# Tuning a minibinder against a MIP18 family-like protein

The target is a MIP18 family-like domain-containing protein, or possibly one domain of it.

Target sequence: MVSETAVYEVLKGCYDPEIPINVVDLGLVYGVAVDGDAVIIDLTLTSVGCPLAGEVVAQVREAAKSLEGVSEATVNLVWSPPWMPNMASEEGKQMLSMMGVPI

The binder is a helical miniprotein of 91 residues.

Starting sequence: SNAERISQRYFDMFTKQAMDLFNEFKGIALSDRKGLRRLMRWLHKLYRDVKRQPDLEPKKRKFLVAFIDSIMNFIGKRIKDPALRKELLSQ

Co-folded model of the target and the binder:
């Protein structure tokens, strides 16, 4: 049975379309739910209306589906609360700061 | 201390190099395979230089290694051709 921890680990291979920080460390994954062989991911992006949103959604869906025991993966794009830099992990915040993004 | 000052100097230098390479990537067309190969060669070199710098404190080394790795994987995810992606991400 797939665990939420395993889902978060595989999502560390998925990246924001503009910022070279993975979606987990950037704080873009608002939630993960596992129901048997189905995974549901609530994902946001750093800005509304990003033309590359579909690419990120596809990355996240494919990564989750790659896990053994996962037959379905659903990615819900959510916009509330709006993403803020302080939602990043400690490592993500350091990377953002290094890139000149105020925290 | 002198050791901390020297470590910070290397950290700042390597950070600038990593950011310069990332900014160069942003200006490269994904069809420019020669440009991508050259850029990835420099990123792999920077990765090795960071790992090999004895005067860089371990915490700074670990962070920079993770940051450069993150840049390389970000670039790899933009490459649709799996063979090219594997080539670019391998040393």
């Amino acid at each position: 049975m797939v665990s939420e921890t395993a889902v978060y680990e595989v999502l560390k291979g998925c990246y924001d379309p503009e910022i070279p920080i993975n979606v987990v460390d950037l704080g873009l994954v608002y939630g993960v739910a596992v129901d048997g062989d189905a995974v549901i991911i609530d994902l946001t992006l750093t800005s509304v209306g990003c033309p590359l949103a579909g690419e990120v959604v596809a990355q996240v869906r494919e990564a989750a589906k790659s896990l053994e025991g996962v037959s379905e993966a659903t990615v819900n794009l959510v916009w509330s609360p709006p993403w803020m830099p302080n939602m990043a992990s400690e490592e993500g915040k350091q990377m953002l700061s290094m890139m000149g993004v105020p925290i | 201390s002198n050791a901390e000052r020297i470590s910070q100097r290397y950290f700042d230098m390597f950070t600038k190099q990593a950011m310069d390479l990332f900014n160069e990537f942003k200006g490269i067309a994904l069809s420019d395979r020669k440009g991508l190969r050259r850029l990835m060669r420099w990123l792999h070199k920077l990765y090795r230089d960071v790992k090999r710098q004895p005067d860089l404190e371990p915490k700074k080394r670990k962070f920079l290694v993770a940051f450069i790795d993150s840049i390389m994987n970000f670039i790899g995810k933009r490459i649709k051709d799996p063979a090219l992606r594997k080539e670019l991400l391998s040393q």

The site on the target combines a loop, Y15 to N22, with a helical surface bearing E91, Q94, M95, M98 and M99. All structures and binding effects here are computed, not measured, and may be mistaken. Each round makes changes to the template, meaning the best design so far.

## Round 1: F11V + W42K

Binder F11, in helix 1, rests on target M98, while binder W42, in helix 2, has no lasting target contact. Against the starting design, F11V + W42K is predicted to give a far better binder, which becomes the template. Neither new residue touches the target steadily, so the contacts do not explain the gain.

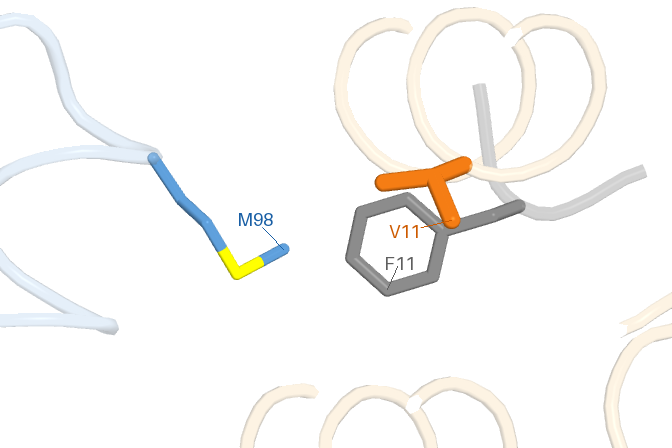
F11V beside target M98, with the old side chain gray, the new one orange and target residues blue. Only one of the repeated predictions is pictured each time, with dashes for its possible hydrogen bonds; the text goes by what most predictions agree on, which may be fewer bonds.

## Round 2: R78K

Binder R78, in helix 3, hydrogen-bonds to the backbone of target P17. What R78K does to predicted binding is strengthen it, and the change joins the template. Lysine keeps that bond and the positive charge; its slimmer tip may fit more easily.

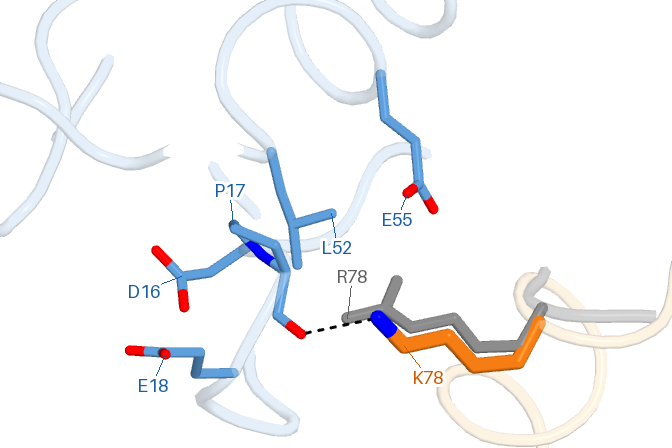
R78K near target P17, L52 and E55.

## Round 3: F67L + K77E

Binder F67 lies against target M95, M98 and M99, and binder K77 hydrogen-bonds to the backbone of target G13. The computed verdict is much worse binding, so the template stands. No reliable bound arrangement emerges; the lost ring, the reversed charge or both could be responsible.

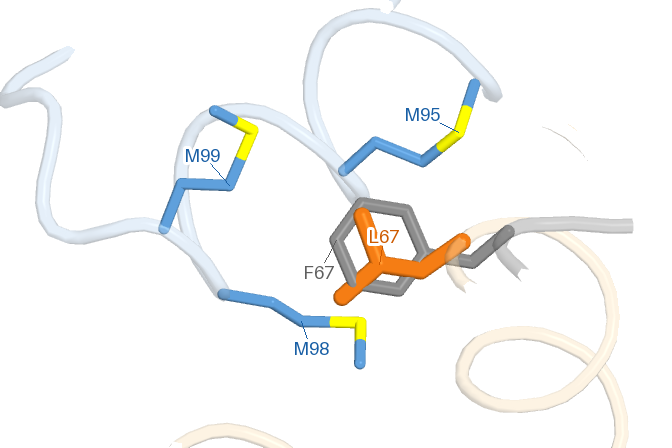
F67L beside target M95, M98 and M99.

## Round 4: I71L + F74R

Binder I71 touches target P20, while binder F74 spans target Y15 and P17 through P20. Introduced together, the changes are a large predicted setback and are dropped. The variant cannot be placed with confidence, perhaps because the loop loses its nonpolar cover.

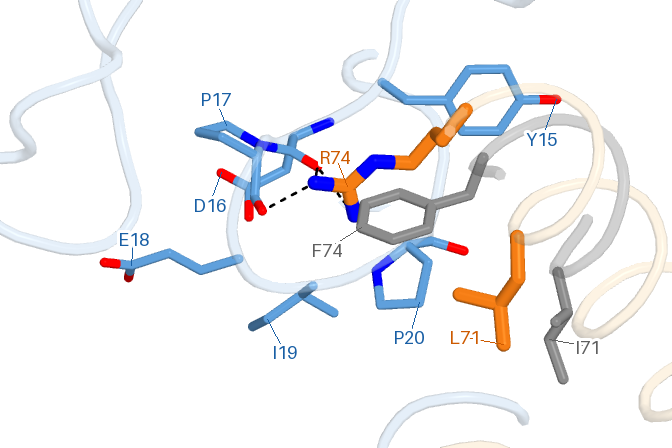
I71L + F74R at the target loop, Y15 to P20.

## Round 5: F22S

Binder F22 reaches from helix 1 to target P20. Against the template, F22S is predicted to make a far poorer binder. Serine only grazes the proline and is probably too small and polar to cover it.

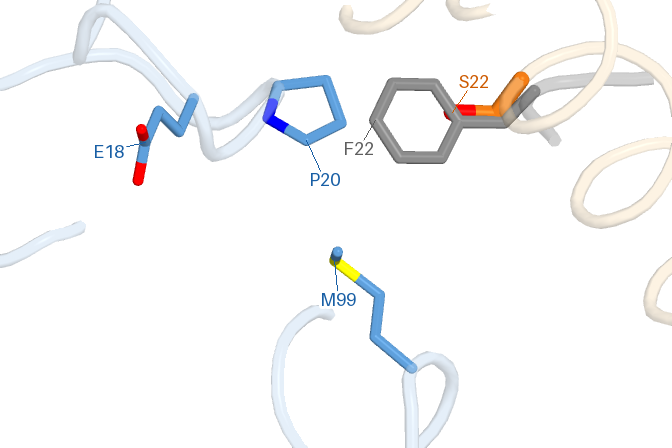
F22S near target E18, P20 and M99.

## Round 6: M19I + K78F

Binder M19 meets target M99, and binder K78 bonds to the backbone of target P17. The pair weakens modelled binding sharply. Isoleucine still reaches target M99, but phenylalanine, unable to donate a hydrogen bond, lies against target L52. Binder K77 gains target Y15, and binder S70 loses target M95. The missing bond may matter, though neither change is tested alone.

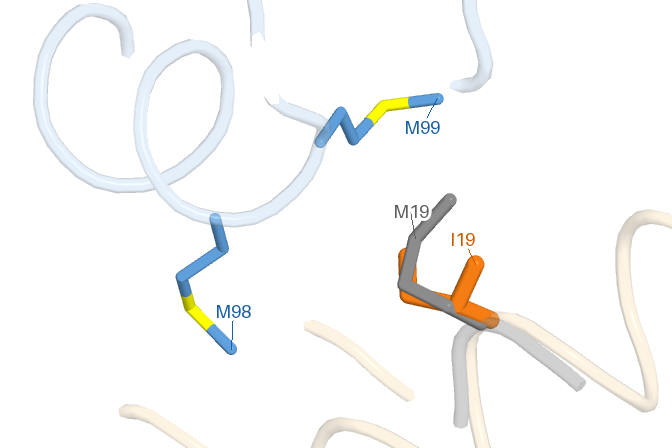
M19I beside target M98 and M99.

## Round 7: T15I + F74L

Binder T15 sits on target M98, and binder F74 covers the target loop. The predicted verdict is greatly worsened binding. The binder docks differently, with its I15 on target Y15 and its L74 on target M99. Each position has switched sides of the site, suggesting that one or both original residues help set the orientation.

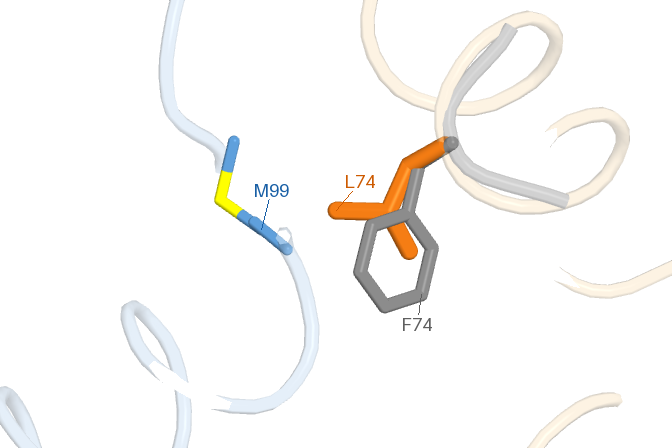
F74L near target M99, with the template overlaid on the variant's pose.

## Round 8: F74R

Binder F74, with its loop contacts from target Y15 to P20, now changes alone. Introduced into the template, F74R is a major setback for predicted binding. No dependable complex forms, so this change suffices to reproduce the result of round 4. A flexible, charged side chain probably cannot replace a flat ring against tyrosine and prolines.

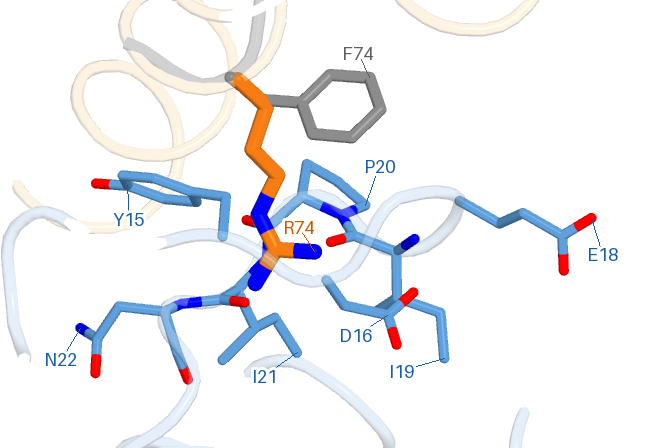
F74R near target Y15, E18 and P20, with the variant overlaid on the template's pose.

## Round 9: F67W + F74W

Binder F67 engages the target methionines and binder F74 the loop. Enlarging both is expected to leave a far poorer binder than the template. Binder W67 loses target M99, binder W74 loses target I19 but bonds to the target D16 backbone, and binder S70 leaves target M95. Aromatic character alone seems insufficient: at least one ring may be too bulky.

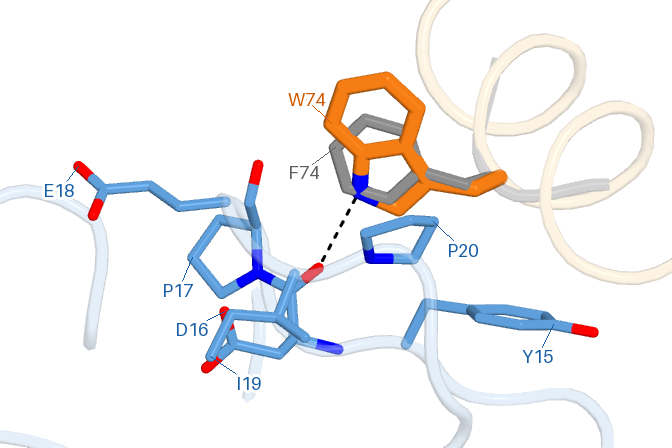
F74W at target Y15 to P20.

## Round 10: F74H + K78Q

Binder F74 lies across the target loop, where binder K78 bonds to the backbone of target P17. These changes greatly weaken computed binding. Histidine keeps target Y15 and P20 and hydrogen-bonds to the backbones of target D16 and P17, while glutamine scarcely reaches that last residue. The new bonds apparently cannot repay the lost packing and lysine contact.

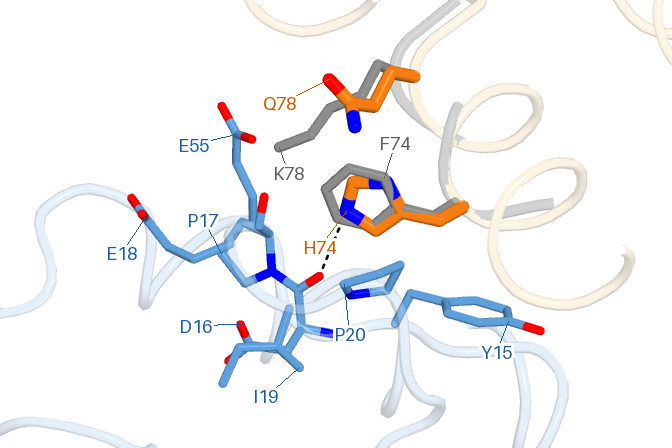
F74H + K78Q near target Y15 to P20 and E55.

## Round 11: S70F + K78V

Binder S70 hydrogen-bonds to the backbone of target P20 and touches target M95; binder K78 bonds to target P17. The modelled verdict is much worse binding. The binder's placement becomes uncertain, plausibly because neither new side chain can form those bonds.

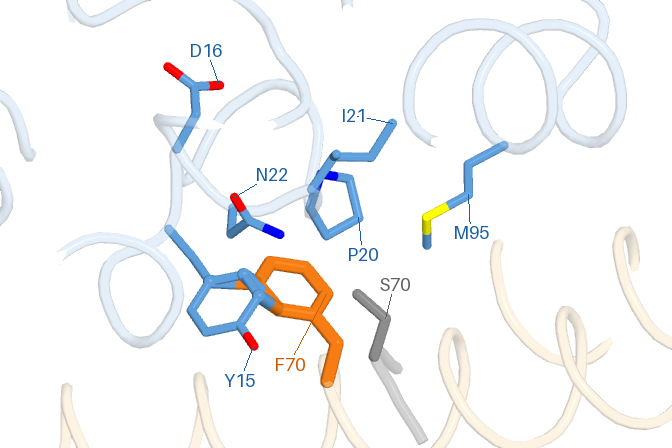
S70F near target Y15, P20, N22 and M95.

## Round 12: S70V

Here binder S70, partner of target P20 and M95, changes by itself. S70V is a large setback for expected binding. Again there is no trustworthy bound structure. Valine lacks the hydroxyl and adds a branch, so a lost hydrogen bond, crowding or both are likely causes.

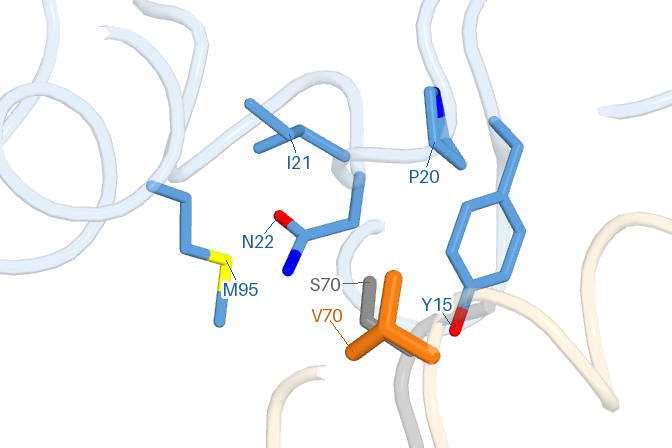
S70V near target P20, I21 and M95.

## Round 13: F22L

The ring of binder F22 rests on target P20. Against the template, F22L is predicted to give a poorer binder. Leucine retains the proline contact, though binder F63 loses target E91. The penalty is milder than with serine, suggesting that nonpolar bulk partly substitutes for a ring.

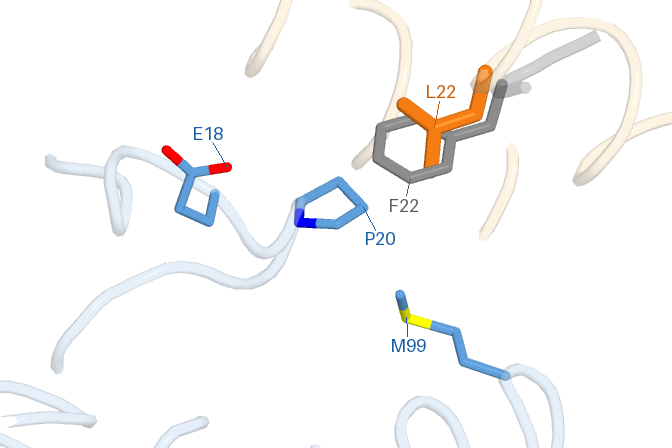
F22L near target E18, P20 and M99.

## Round 14: F74K

Lysine replaces binder F74, which contacts target Y15 and P17 through P20. What F74K does to predicted binding is weaken it severely. As with arginine, no convincing arrangement appears, reinforcing the inference that this patch disfavors a long, charged side chain.

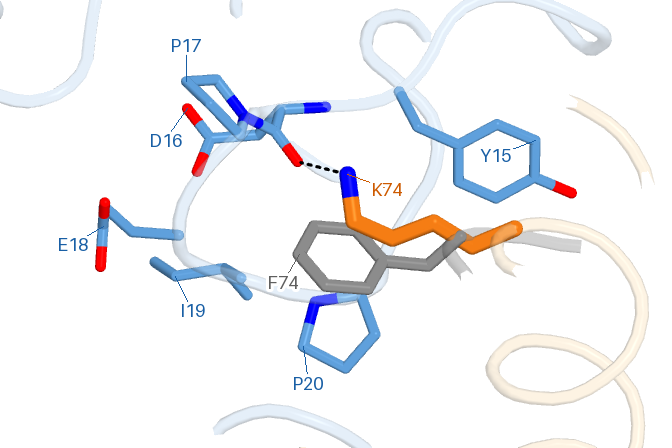
F74K at target Y15 to P20.

## Round 15: T15F

Binder T15 leans on target M98. The computed verdict on T15F is worsened binding. Phenylalanine reaches both target M98 and M99, but binder F63 loses target E91, binder F67 loses target M98, and binder S70 loses its bond to target P20. The extra bulk on helix 1 may push helix 3 out of place.

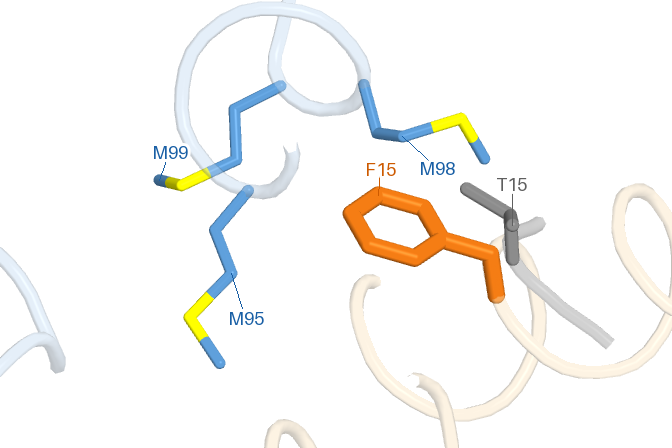
T15F beside target M95, M98 and M99.

## Round 16: F67L

Binder F67, nestled among target M95, M98 and M99, now changes without K77E. On its own, F67L is a large predicted setback. Leucine misses target M98, and binder F63 and S70 both lose target M95. Binder L64 picks up target M98 and binder K77 gains target Y15, but these contacts apparently cannot replace one ring bridging the methionines.

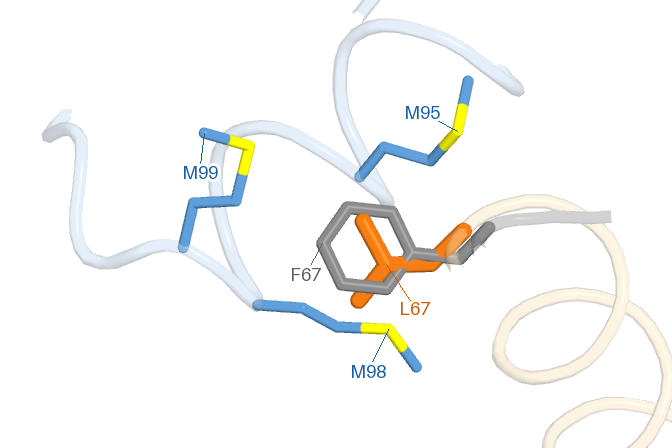
F67L among target M95, M98 and M99.

## Round 17: F63L

Binder F63 contacts target E91, Q94, M95 and M98. F63L is predicted to make a better binder, and it joins the template. Leucine keeps only target Q94 and M98, while binder L64 gains target M98 and binder S70 loses target M95. A smaller residue may let helix 3 settle more comfortably at this partly polar edge.

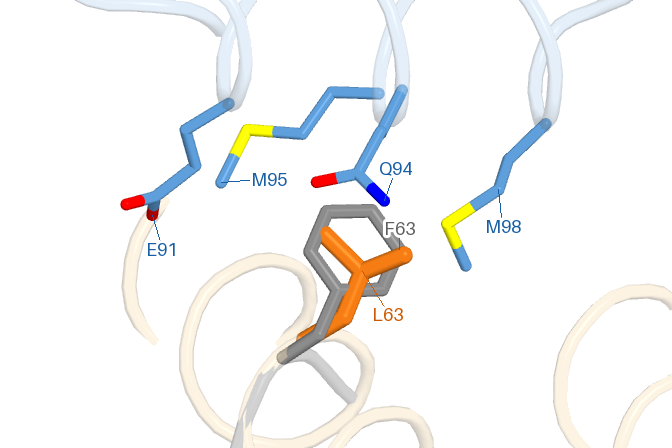
F63L beside target E91, Q94, M95 and M98.

## Round 18: L63H + L64I

Binder L63 touches target Q94 and M98, sharing the latter with binder L64. The pair leaves modelled binding about as it is, and the template stays. Histidine hydrogen-bonds to target E91 and keeps target Q94, isoleucine only brushes target M98, and binder S70 regains target M95. Gains and losses may cancel.

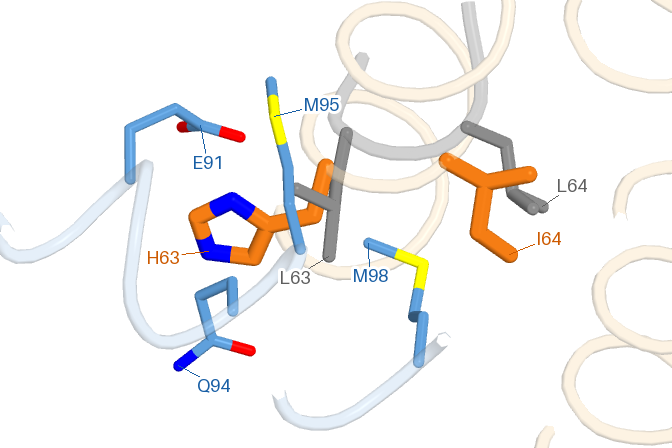
L63H + L64I beside target E91, Q94, M95 and M98.

## Round 19: F22Y

F22Y adds a hydroxyl to the binder ring that covers target P20. The predicted verdict is roughly steady binding, so the change is not kept. Tyrosine holds target P20, reaches target M99 and bonds to the target E18 backbone. The cost of taking its hydroxyl out of water may offset those additions.

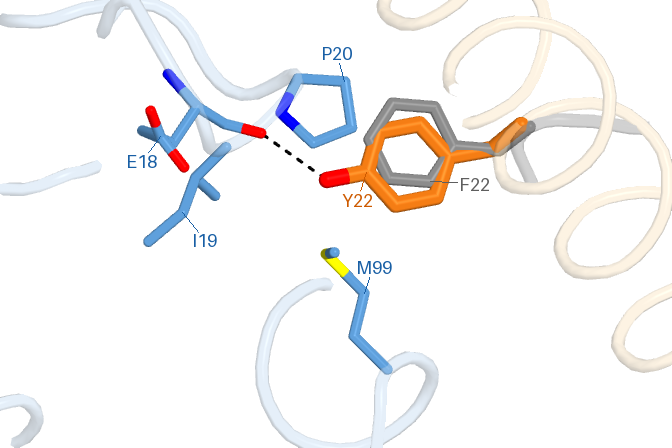
F22Y near target E18, I19, P20 and M99.

## The resulting design: F11V + W42K + F63L + R78K

The best variant in the series comes from round 17 and is predicted to bind far better than the start.

Final sequence: SNAERISQRYVDMFTKQAMDLFNEFKGIALSDRKGLRRLMRKLHKLYRDVKRQPDLEPKKRKLLVAFIDSIMNFIGKKIKDPALRKELLSQ

Its interface is modelled with confidence and includes a salt bridge between binder K78 and target E55.

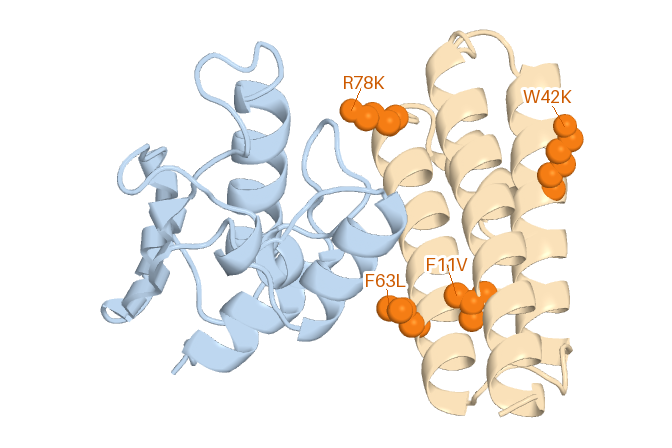
The final complex, with the target pale blue, the binder pale orange and side chains that differ from the start as orange spheres.

## What this target wants

At the target loop, the predictions favor flat nonpolar surfaces beside backbone hydrogen bonds. On the binder, that means phenylalanine at 74, phenylalanine or tyrosine at 22, a small hydroxyl-bearing serine at 70, and lysine over arginine at 78.

At the target methionines, they favor phenylalanine at binder position 67, flanked by smaller residues: threonine at 15 and leucine at 63, where histidine is tolerated alongside L64I. Binder V11 and K42 are supported only as a pair.

The predictions argue against positive charge at binder position 74, removing the ring at 22 or 67, a nonpolar replacement at 70, and a bulky ring at 15. They reward the fit of the whole interface, since a side chain that gains contacts can cost its neighbors theirs.